# Antibody mutations against a Gilliamella tautomerase family protein

Our target was a tautomerase family protein from Gilliamella.

Target sequence: MPLIDIYYTNNNFESKRKIIADTVYSSLREILNVKEGAKFIYFHYFKSGDCITPEQLWDISYSNNFIFIKITMNKGRTQQSKLQLYYKIAEQISQQLDISIDDVAICLIENEPVNWSFGGGKMQFVA

Starting antibody Fv, numbered sequentially along each chain: VH: QVQLQESGPGLVAPSQSLSITCTVSGFSLSNLHVNWVRQPPGKGLEWLGMITSSGRTFYNSALKSRLSISKDNSKSQVFLKMNSLHTDDTARYYCAREGYDALGYWGQGTTLTVSS VL: DIVLTQSPASLSASVGETVTITCRASGNIDLFLAWYQQKQGKSPQLLVYSASNLVDGVPSRFSGSGSGTQYSLKINSLQPEDFGSYYCQHFHFRISTFGGGTKLEIK

Backbone model:
Amino acid sequence: MPLIDIYYTNNNFESKRKIIADTVYSSLREILNVKEGAKFIYFHYFKSGDCITPEQLWDISYSNNFIFIKITMNKGRTQQSKLQLYYKIAEQISQQLDISIDDVAICLIENEPVNWSFGGGKMQFVA
Amino acid sequence: QVQLQESGPGLVAPSQSLSITCTVSGFSLSNLHVNWVRQPPGKGLEWLGMITSSGRTFYNSALKSRLSISKDNSKSQVFLKMNSLHTDDTARYYCAREGYDALGYWGQGTTLTVSS
Amino acid sequence: DIVLTQSPASLSASVGETVTITCRASGNIDLFLAWYQQKQGKSPQLLVYSASNLVDGVPSRFSGSGSGTQYSLKINSLQPEDFGSYYCQHFHFRISTFGGGTKLEIK
Repeated sequence: MPLIDIYYTNNNFESKRKIIADTVYSSLREILNVKEGAKFIYFHYFKSGDCITPEQLWDISYSNNFIFIKITMNKGRTQQSKLQLYYKIAEQISQQLDISIDDVAICLIENEPVNWSFGGGKMQFVA
Repeated sequence: QVQLQESGPGLVAPSQSLSITCTVSGFSLSNLHVNWVRQPPGKGLEWLGMITSSGRTFYNSALKSRLSISKDNSKSQVFLKMNSLHTDDTARYYCAREGYDALGYWGQGTTLTVSS
Repeated sequence: DIVLTQSPASLSASVGETVTITCRASGNIDLFLAWYQQKQGKSPQLLVYSASNLVDGVPSRFSGSGSGTQYSLKINSLQPEDFGSYYCQHFHFRISTFGGGTKLEIK
């Protein structure tokens, strides 16, 4: 059950939030076999001046179409499946939003089942 | 459907320049990266270089001084230019779209013969 | 620069046999390796990416494996349509290189 935060600065993506969310979640299901269930997807719009991002990082060129996707989930996925996930998300977002694949950045944060509480002050992932 | 198609001069004299055009469809050059690969007759594949969605270029170090890759996003065309040709440049030249740190979609290739 | 060494350079086998082609890298390539099939007169076709991920539509008798500097492509129960040349490929910071190729001939 991943927690997904999506950060963007291009206000034109406001009308595309559902497409972005569905793409990220379906990629998680297809590549990482995330079970159908609760979606925790948060959109974070930042107006010009509220974000500082480089124009270029190594061989990567960013524009004002930059999207940052932070995914927090339980550990246990392989390097190969993470690479598949990153490319699948980036290619699909690039296609659906008509933006450069370089503008899609992803950070995967893995933690332990004991690090989650979904409510009630309890650890729902711990049997 | 993703397609790539190369077109070039076929026959060129030594010391001249090569220009090959890759015409793409089914994706935008402003969004995805394209690579160039060649294959001399009876020999293996040789990576030549690539152009990114933003227009940055990267080249095989052994050939870098003679290569130039450019594109026109509005025409869906990628261009390979090679200067100072010699007979060892005789090969089939391919363009290919990058994906999954690999080349998933290839053109049919176009043959260049360098001969007097 | 990473150098990929494929072996064997050529291989003859009968239909139904299992064959293994190897690709050795001059340094650790961290699973960033692809395999291609090229039938005579045709463009290369991607079989495997990220060392072990089979492209959709590629027969399950193909499998990729390996880590670090040593990688293999295995073809179980060889079919007549499997003859041709096979290439491994590595990317390194937007720079790519191919192995020298393996020609697979049917006895």

Every structure and binding outcome here was predicted by computer, and none was measured.

## 1. VH N31H

We began with VH N31H in CDR-H1, which was predicted to be very harmful. VH Asn31 had hydrogen-bonded to target Asp98, rested against that residue and Ile99, and formed a backbone-to-backbone hydrogen bond with target Ile101. With histidine, the complex could not be modelled reliably. Perhaps the ring was too bulky for this close approach to a target loop.

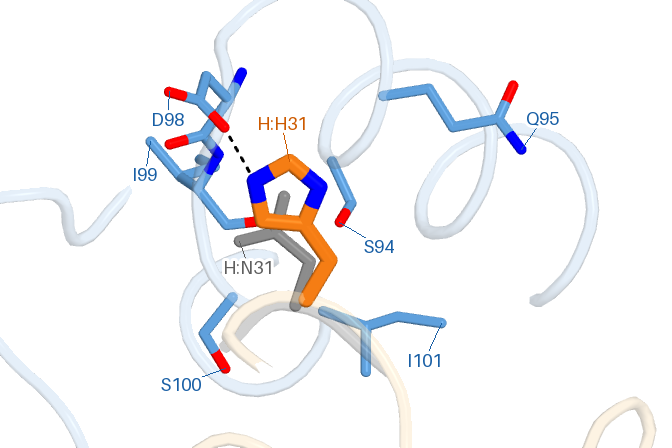
VH N31H, with the old side chain gray, the new one orange, and target residues including Asp98, Ile99 and Ile101 blue. Dashes in these pictures mark polar contacts in a single prediction; the discussion ignores those that don't recur across predictions.

## 2. VH S28N

Predicted affinity was lower with VH S28N, also in CDR-H1. The serine had made no consistent contact with the target, and the asparagine design gave no dependable binding geometry, so the contacts left this loss unexplained.

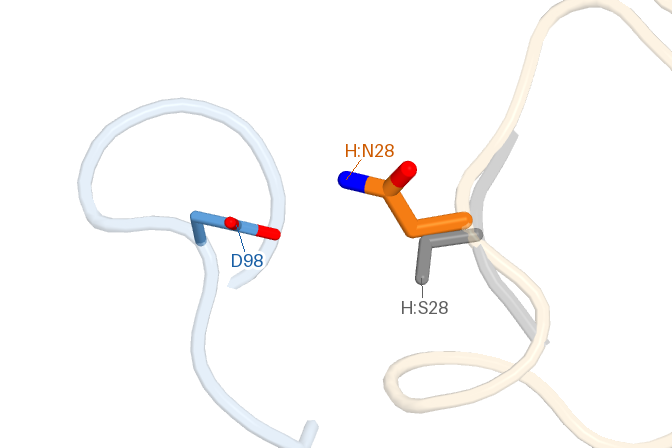
VH S28N, overlaid on the earlier design's pose near target Asp98.

## 3. VL F32R

Over in CDR-L1, VL F32R lowered predicted affinity sharply. The phenylalanine had leaned on Leu83 in a target helix, whereas the arginine design could not be placed with confidence. A charged side chain was plausibly a poor partner for that nonpolar leucine.

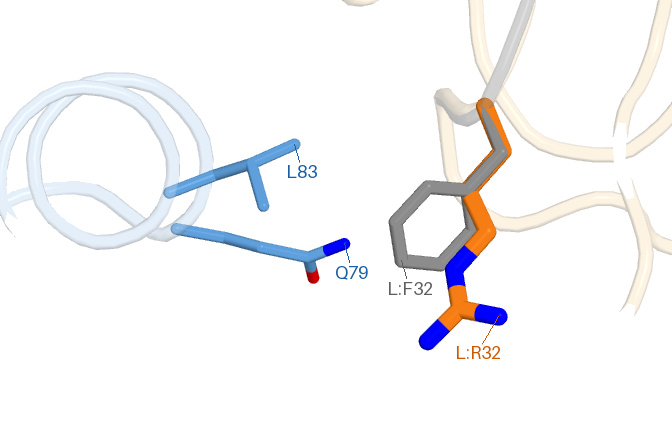
VL F32R, superimposed on the earlier design's pose beside target Gln79 and Leu83.

## 4. VH F58H

VH F58H, in CDR-H2, was predicted to be helpful and gave us a new incumbent. Phenylalanine had simply lain against target Asp59, but histidine hydrogen-bonded to it. A ring that could donate a hydrogen bond probably suited the carboxylate better.

Elsewhere, VH Arg56 gained a hydrogen bond to target Ser61, VH Tyr100 reached target Gln84, and VL Phe93 met target Ile60. These may have contributed too.

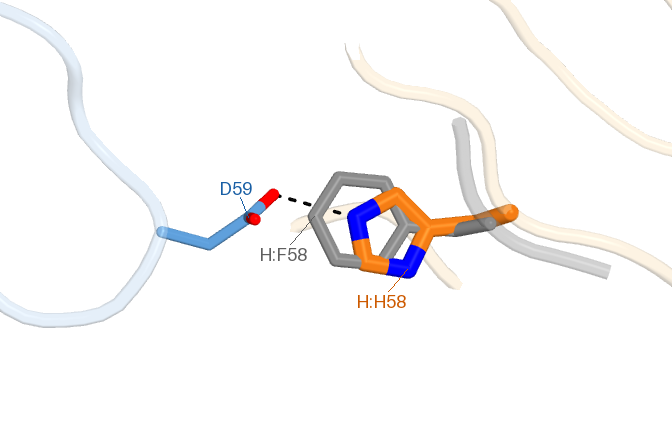
VH F58H beside target Asp59.

## 5. VL Y49R

Predicted affinity fell far below the incumbent's with VL Y49R. Although a framework residue, VL Tyr49 had both touched and hydrogen-bonded to target Gln84. No trustworthy complex emerged with arginine. It too can donate hydrogen bonds, so the tyrosine's rigid shape or lack of charge may have mattered.

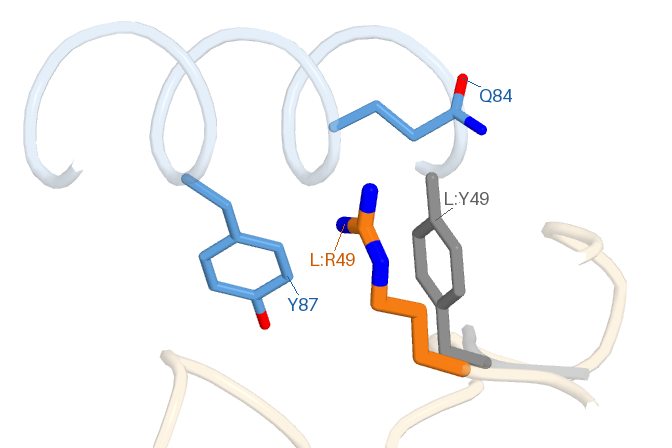
VL Y49R with target Gln84 and Tyr87.

## 6. VH N31K

Back in CDR-H1, VH N31K was predicted to be harmful. Lysine formed a salt bridge with target Asp98 and kept the backbone bond to target Ile101. However, it gave up asparagine's packing against target Ile99 and Ser100 and the hydrogen bond to that serine's backbone. The backbone bond from VH Glu98 to target Tyr87 also disappeared. Apparently, pairing charges did not make up for a poorer fit along the loop.

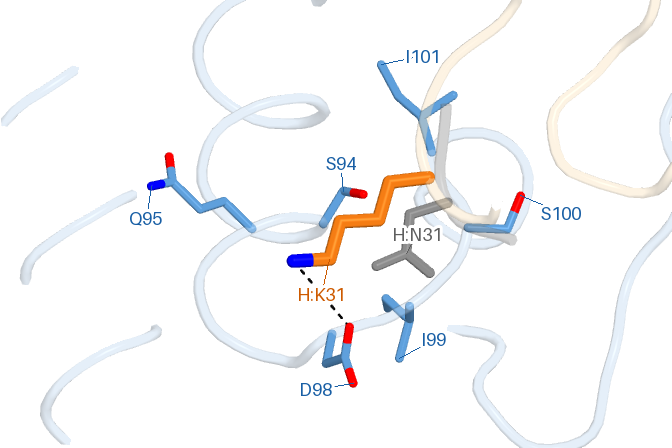
VH N31K alongside target Asp98, Ile99, Ser100 and Ile101.

## 7. VL S50N

VL S50N, in CDR-L2, brought a much lower predicted affinity. The serine had only grazed target Gln80 and Leu83, yet with asparagine the antibody's placement became uncertain. Those faint contacts did not explain so large a loss.

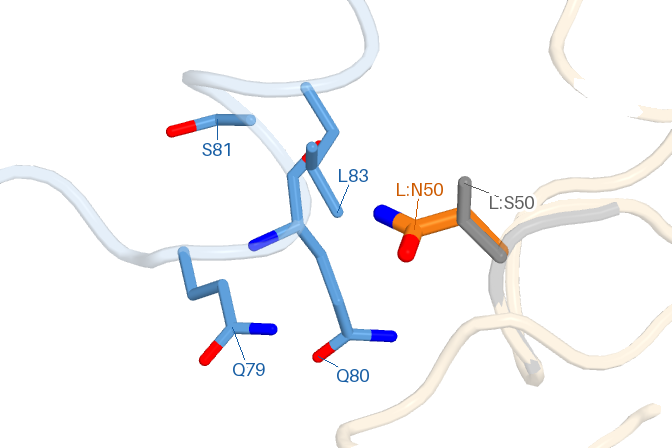
VL S50N, overlaid on the earlier design's pose near target Gln80 and Leu83.

## 8. VL F32Y

VL F32Y was predicted to be very harmful. It added just a hydroxyl to the CDR-L1 ring that lay against target Leu83, but no convincing bound arrangement remained. Together with the arginine result, this suggested a site with little tolerance for extra polarity or length.

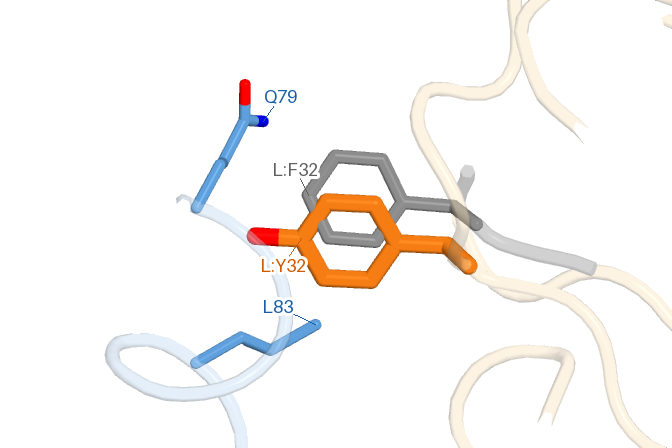
VL F32Y beside target Gln79 and Leu83.

## 9. VH N31T

With VH N31T, predicted affinity was about unchanged, and the incumbent stayed. Threonine kept the backbone bond to target Ile101 and nestled against target Ser94, Asp98 and Ile99, without asparagine's other hydrogen bonds. VH Ser53 gained packing against target Ser100, while VH Arg56 lost contacts with target Gln56 and Ser61, and VL Leu31 left target Gln79. A compact, neutral side chain seemed sufficient here, even without a hydrogen bond to the aspartate.

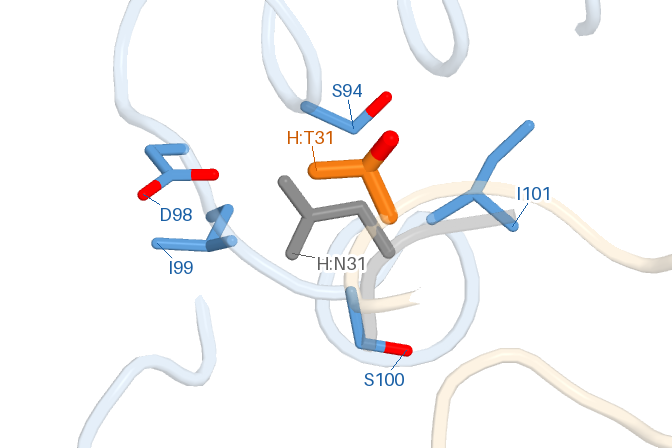
VH N31T with target Ser94, Asp98, Ile99 and Ile101.

## 10. VL N53L

Predicted affinity was higher with VL N53L in CDR-L2, and this mutation joined VH F58H in the incumbent. Asparagine had only brushed target Gln80 and Gln84, whereas leucine settled against both. Glutamine carries methylene groups beneath its polar tip, and leucine probably made better use of that surface. The gain came even though VH His33 lost its packing against target Ile101.

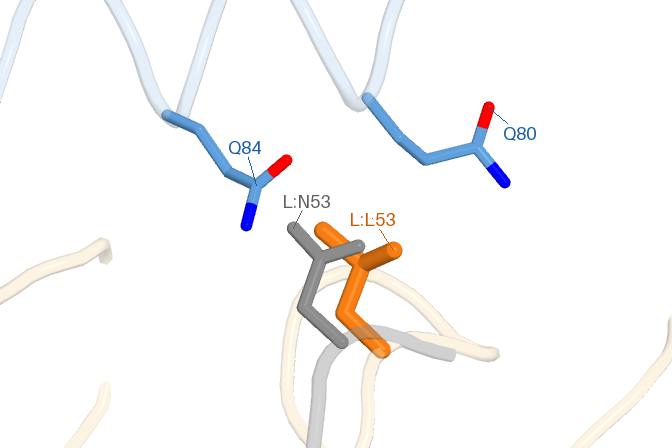
VL N53L with target Gln80 and Gln84.

## 11. VH G99W

In CDR-H3, VH G99W was predicted to be helpful and was carried forward as well. Glycine had skimmed target Tyr87, and even the large tryptophan made only light contact with target Tyr87 and Glu91. Around it, VH His33 returned to target Ile101 and VH Tyr100 reached target Leu83, while VL Tyr49 lost its packing against target Gln84. The benefit may therefore have been indirect, perhaps through a steadier loop once the flexible glycine was gone.

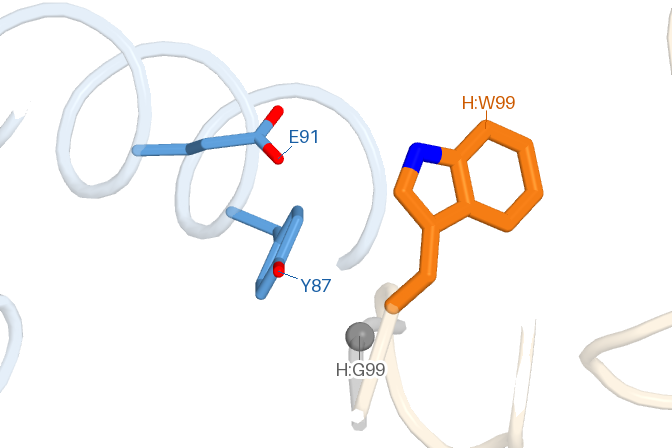
VH G99W near target Tyr87 and Glu91.

## 12. VH D101V

Further along CDR-H3, VH D101V was predicted to be harmless but no improvement, and it was not kept. Valine packed against target Leu83, which the aspartate had scarcely reached. That pairing made chemical sense, and the contacts did not reveal why it brought no gain.

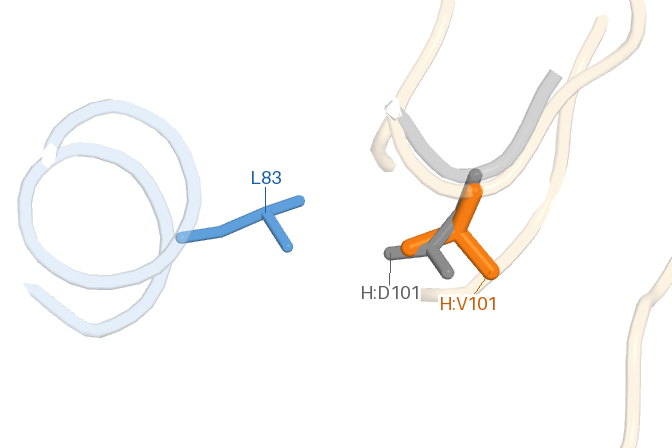
VH D101V beside target Leu83.

## 13. VH N31D

VH N31D lowered predicted affinity. Aspartate retained the backbone bond to target Ile101 and found the backbone of target Ile99, while VH Ser53 gained packing against target Ser100. But asparagine's hydrogen bonds to target Asp98 and the Ser100 backbone were gone, and a negative charge now sat close to that target aspartate. Since the side chain's size hardly changed, repulsion was a likely cause.

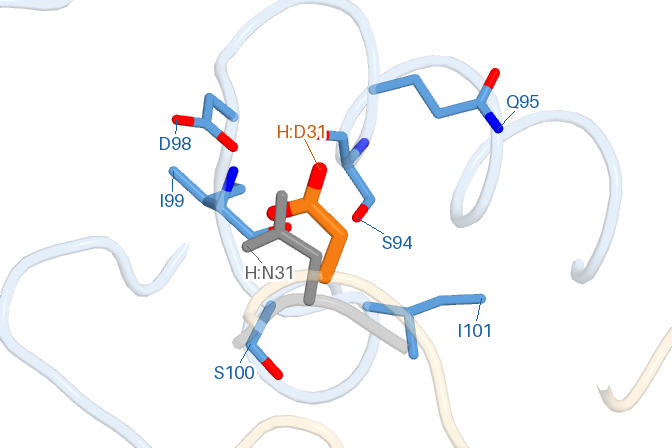
VH N31D alongside target Asp98, Ile99, Ser100 and Ile101.

## 14. VH E98D

Predicted affinity held roughly steady with VH E98D, leaving the incumbent in place. This CDR-H3 residue hydrogen-bonded to target Tyr87 through its backbone both before and after, which was presumably why shortening the side chain mattered little.

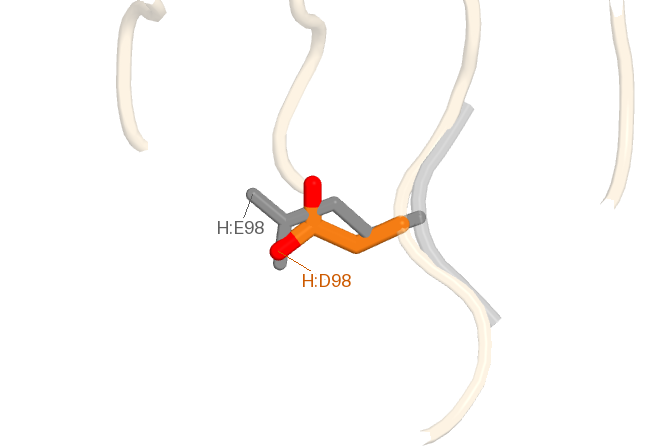
VH E98D, with no target residue near enough to be drawn.

## 15. VH R56Q

VH R56Q, in CDR-H2, was predicted to be harmless, though it did not displace the incumbent. Arginine had formed a salt bridge with target Asp59, hydrogen-bonded to target Gln56 and Ser61, and lain against target Gln56 and Asp59. Glutamine kept only the bond to the serine. Arginine's other contacts may have been worth less than they looked, as often happens when charged groups must shed water to pair.

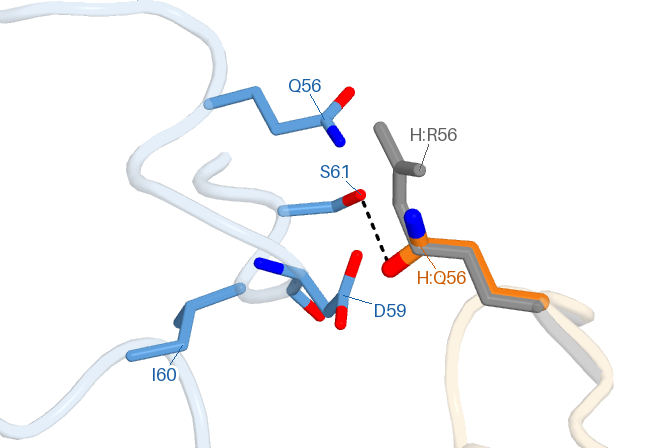
VH R56Q with target Gln56, Asp59, Ile60 and Ser61.

## 16. VL S50H

VL S50H left predicted affinity about the same and was not retained. Histidine preserved the serine's backbone hydrogen bond to target Gln80 and added packing against target Leu83. VL Phe32 regained contact with that leucine while VH Tyr100 lost it, so the changes may have cancelled. Size alone thus seemed unlikely to explain the earlier loss with asparagine, although that mutation had been made in a different incumbent.

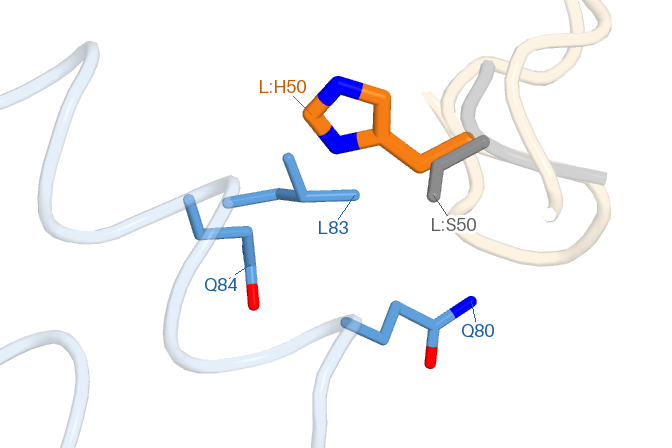
VL S50H near target Gln80, Leu83 and Gln84.

## The resulting antibody

The best design overall carried VH F58H + VH G99W + VL N53L. Its predicted affinity was much higher than the starting antibody's, and its interface was modelled with confidence.

Final sequence: VH: QVQLQESGPGLVAPSQSLSITCTVSGFSLSNLHVNWVRQPPGKGLEWLGMITSSGRTHYNSALKSRLSISKDNSKSQVFLKMNSLHTDDTARYYCAREWYDALGYWGQGTTLTVSS VL: DIVLTQSPASLSASVGETVTITCRASGNIDLFLAWYQQKQGKSPQLLVYSASLLVDGVPSRFSGSGSGTQYSLKINSLQPEDFGSYYCQHFHFRISTFGGGTKLEIK

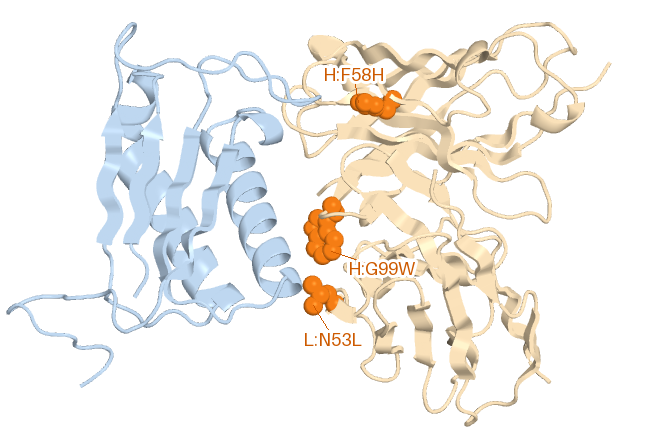
The whole final complex, with the target pale blue, the antibody pale orange, and side chains that differ from the start as orange spheres.

## What this target wanted

So what did the predictions favor? Along the target loop at Asp98 to Ser100, they favored a compact, neutral, polar residue at VH 31, either asparagine or threonine, with its backbone bonded to target Ile101. Opposite target Asp59, they preferred hydrogen-bonding histidine to phenylalanine at VH 58, while VH 56 accepted arginine or glutamine.

Along the helix, they favored leucine at VL 53 against target Gln80 and Gln84, tyrosine at VL 49, phenylalanine at VL 32, and tryptophan over glycine at VH 99. VH Tyr100 lay across target Leu83, Gln84 and Tyr87. Salt bridges joined VH Arg97 to target Glu91, and VL Arg94 to target Asp59 and Asp102. That tyrosine and those arginines were never varied, so their importance was inferred from contacts alone.

The predictions argued against charge or a ring at VH 31, arginine or tyrosine at VL 32, and arginine at VL 49. They also disfavored asparagine at VH 28 and VL 50, where sparse contact had been no guarantee of a harmless mutation.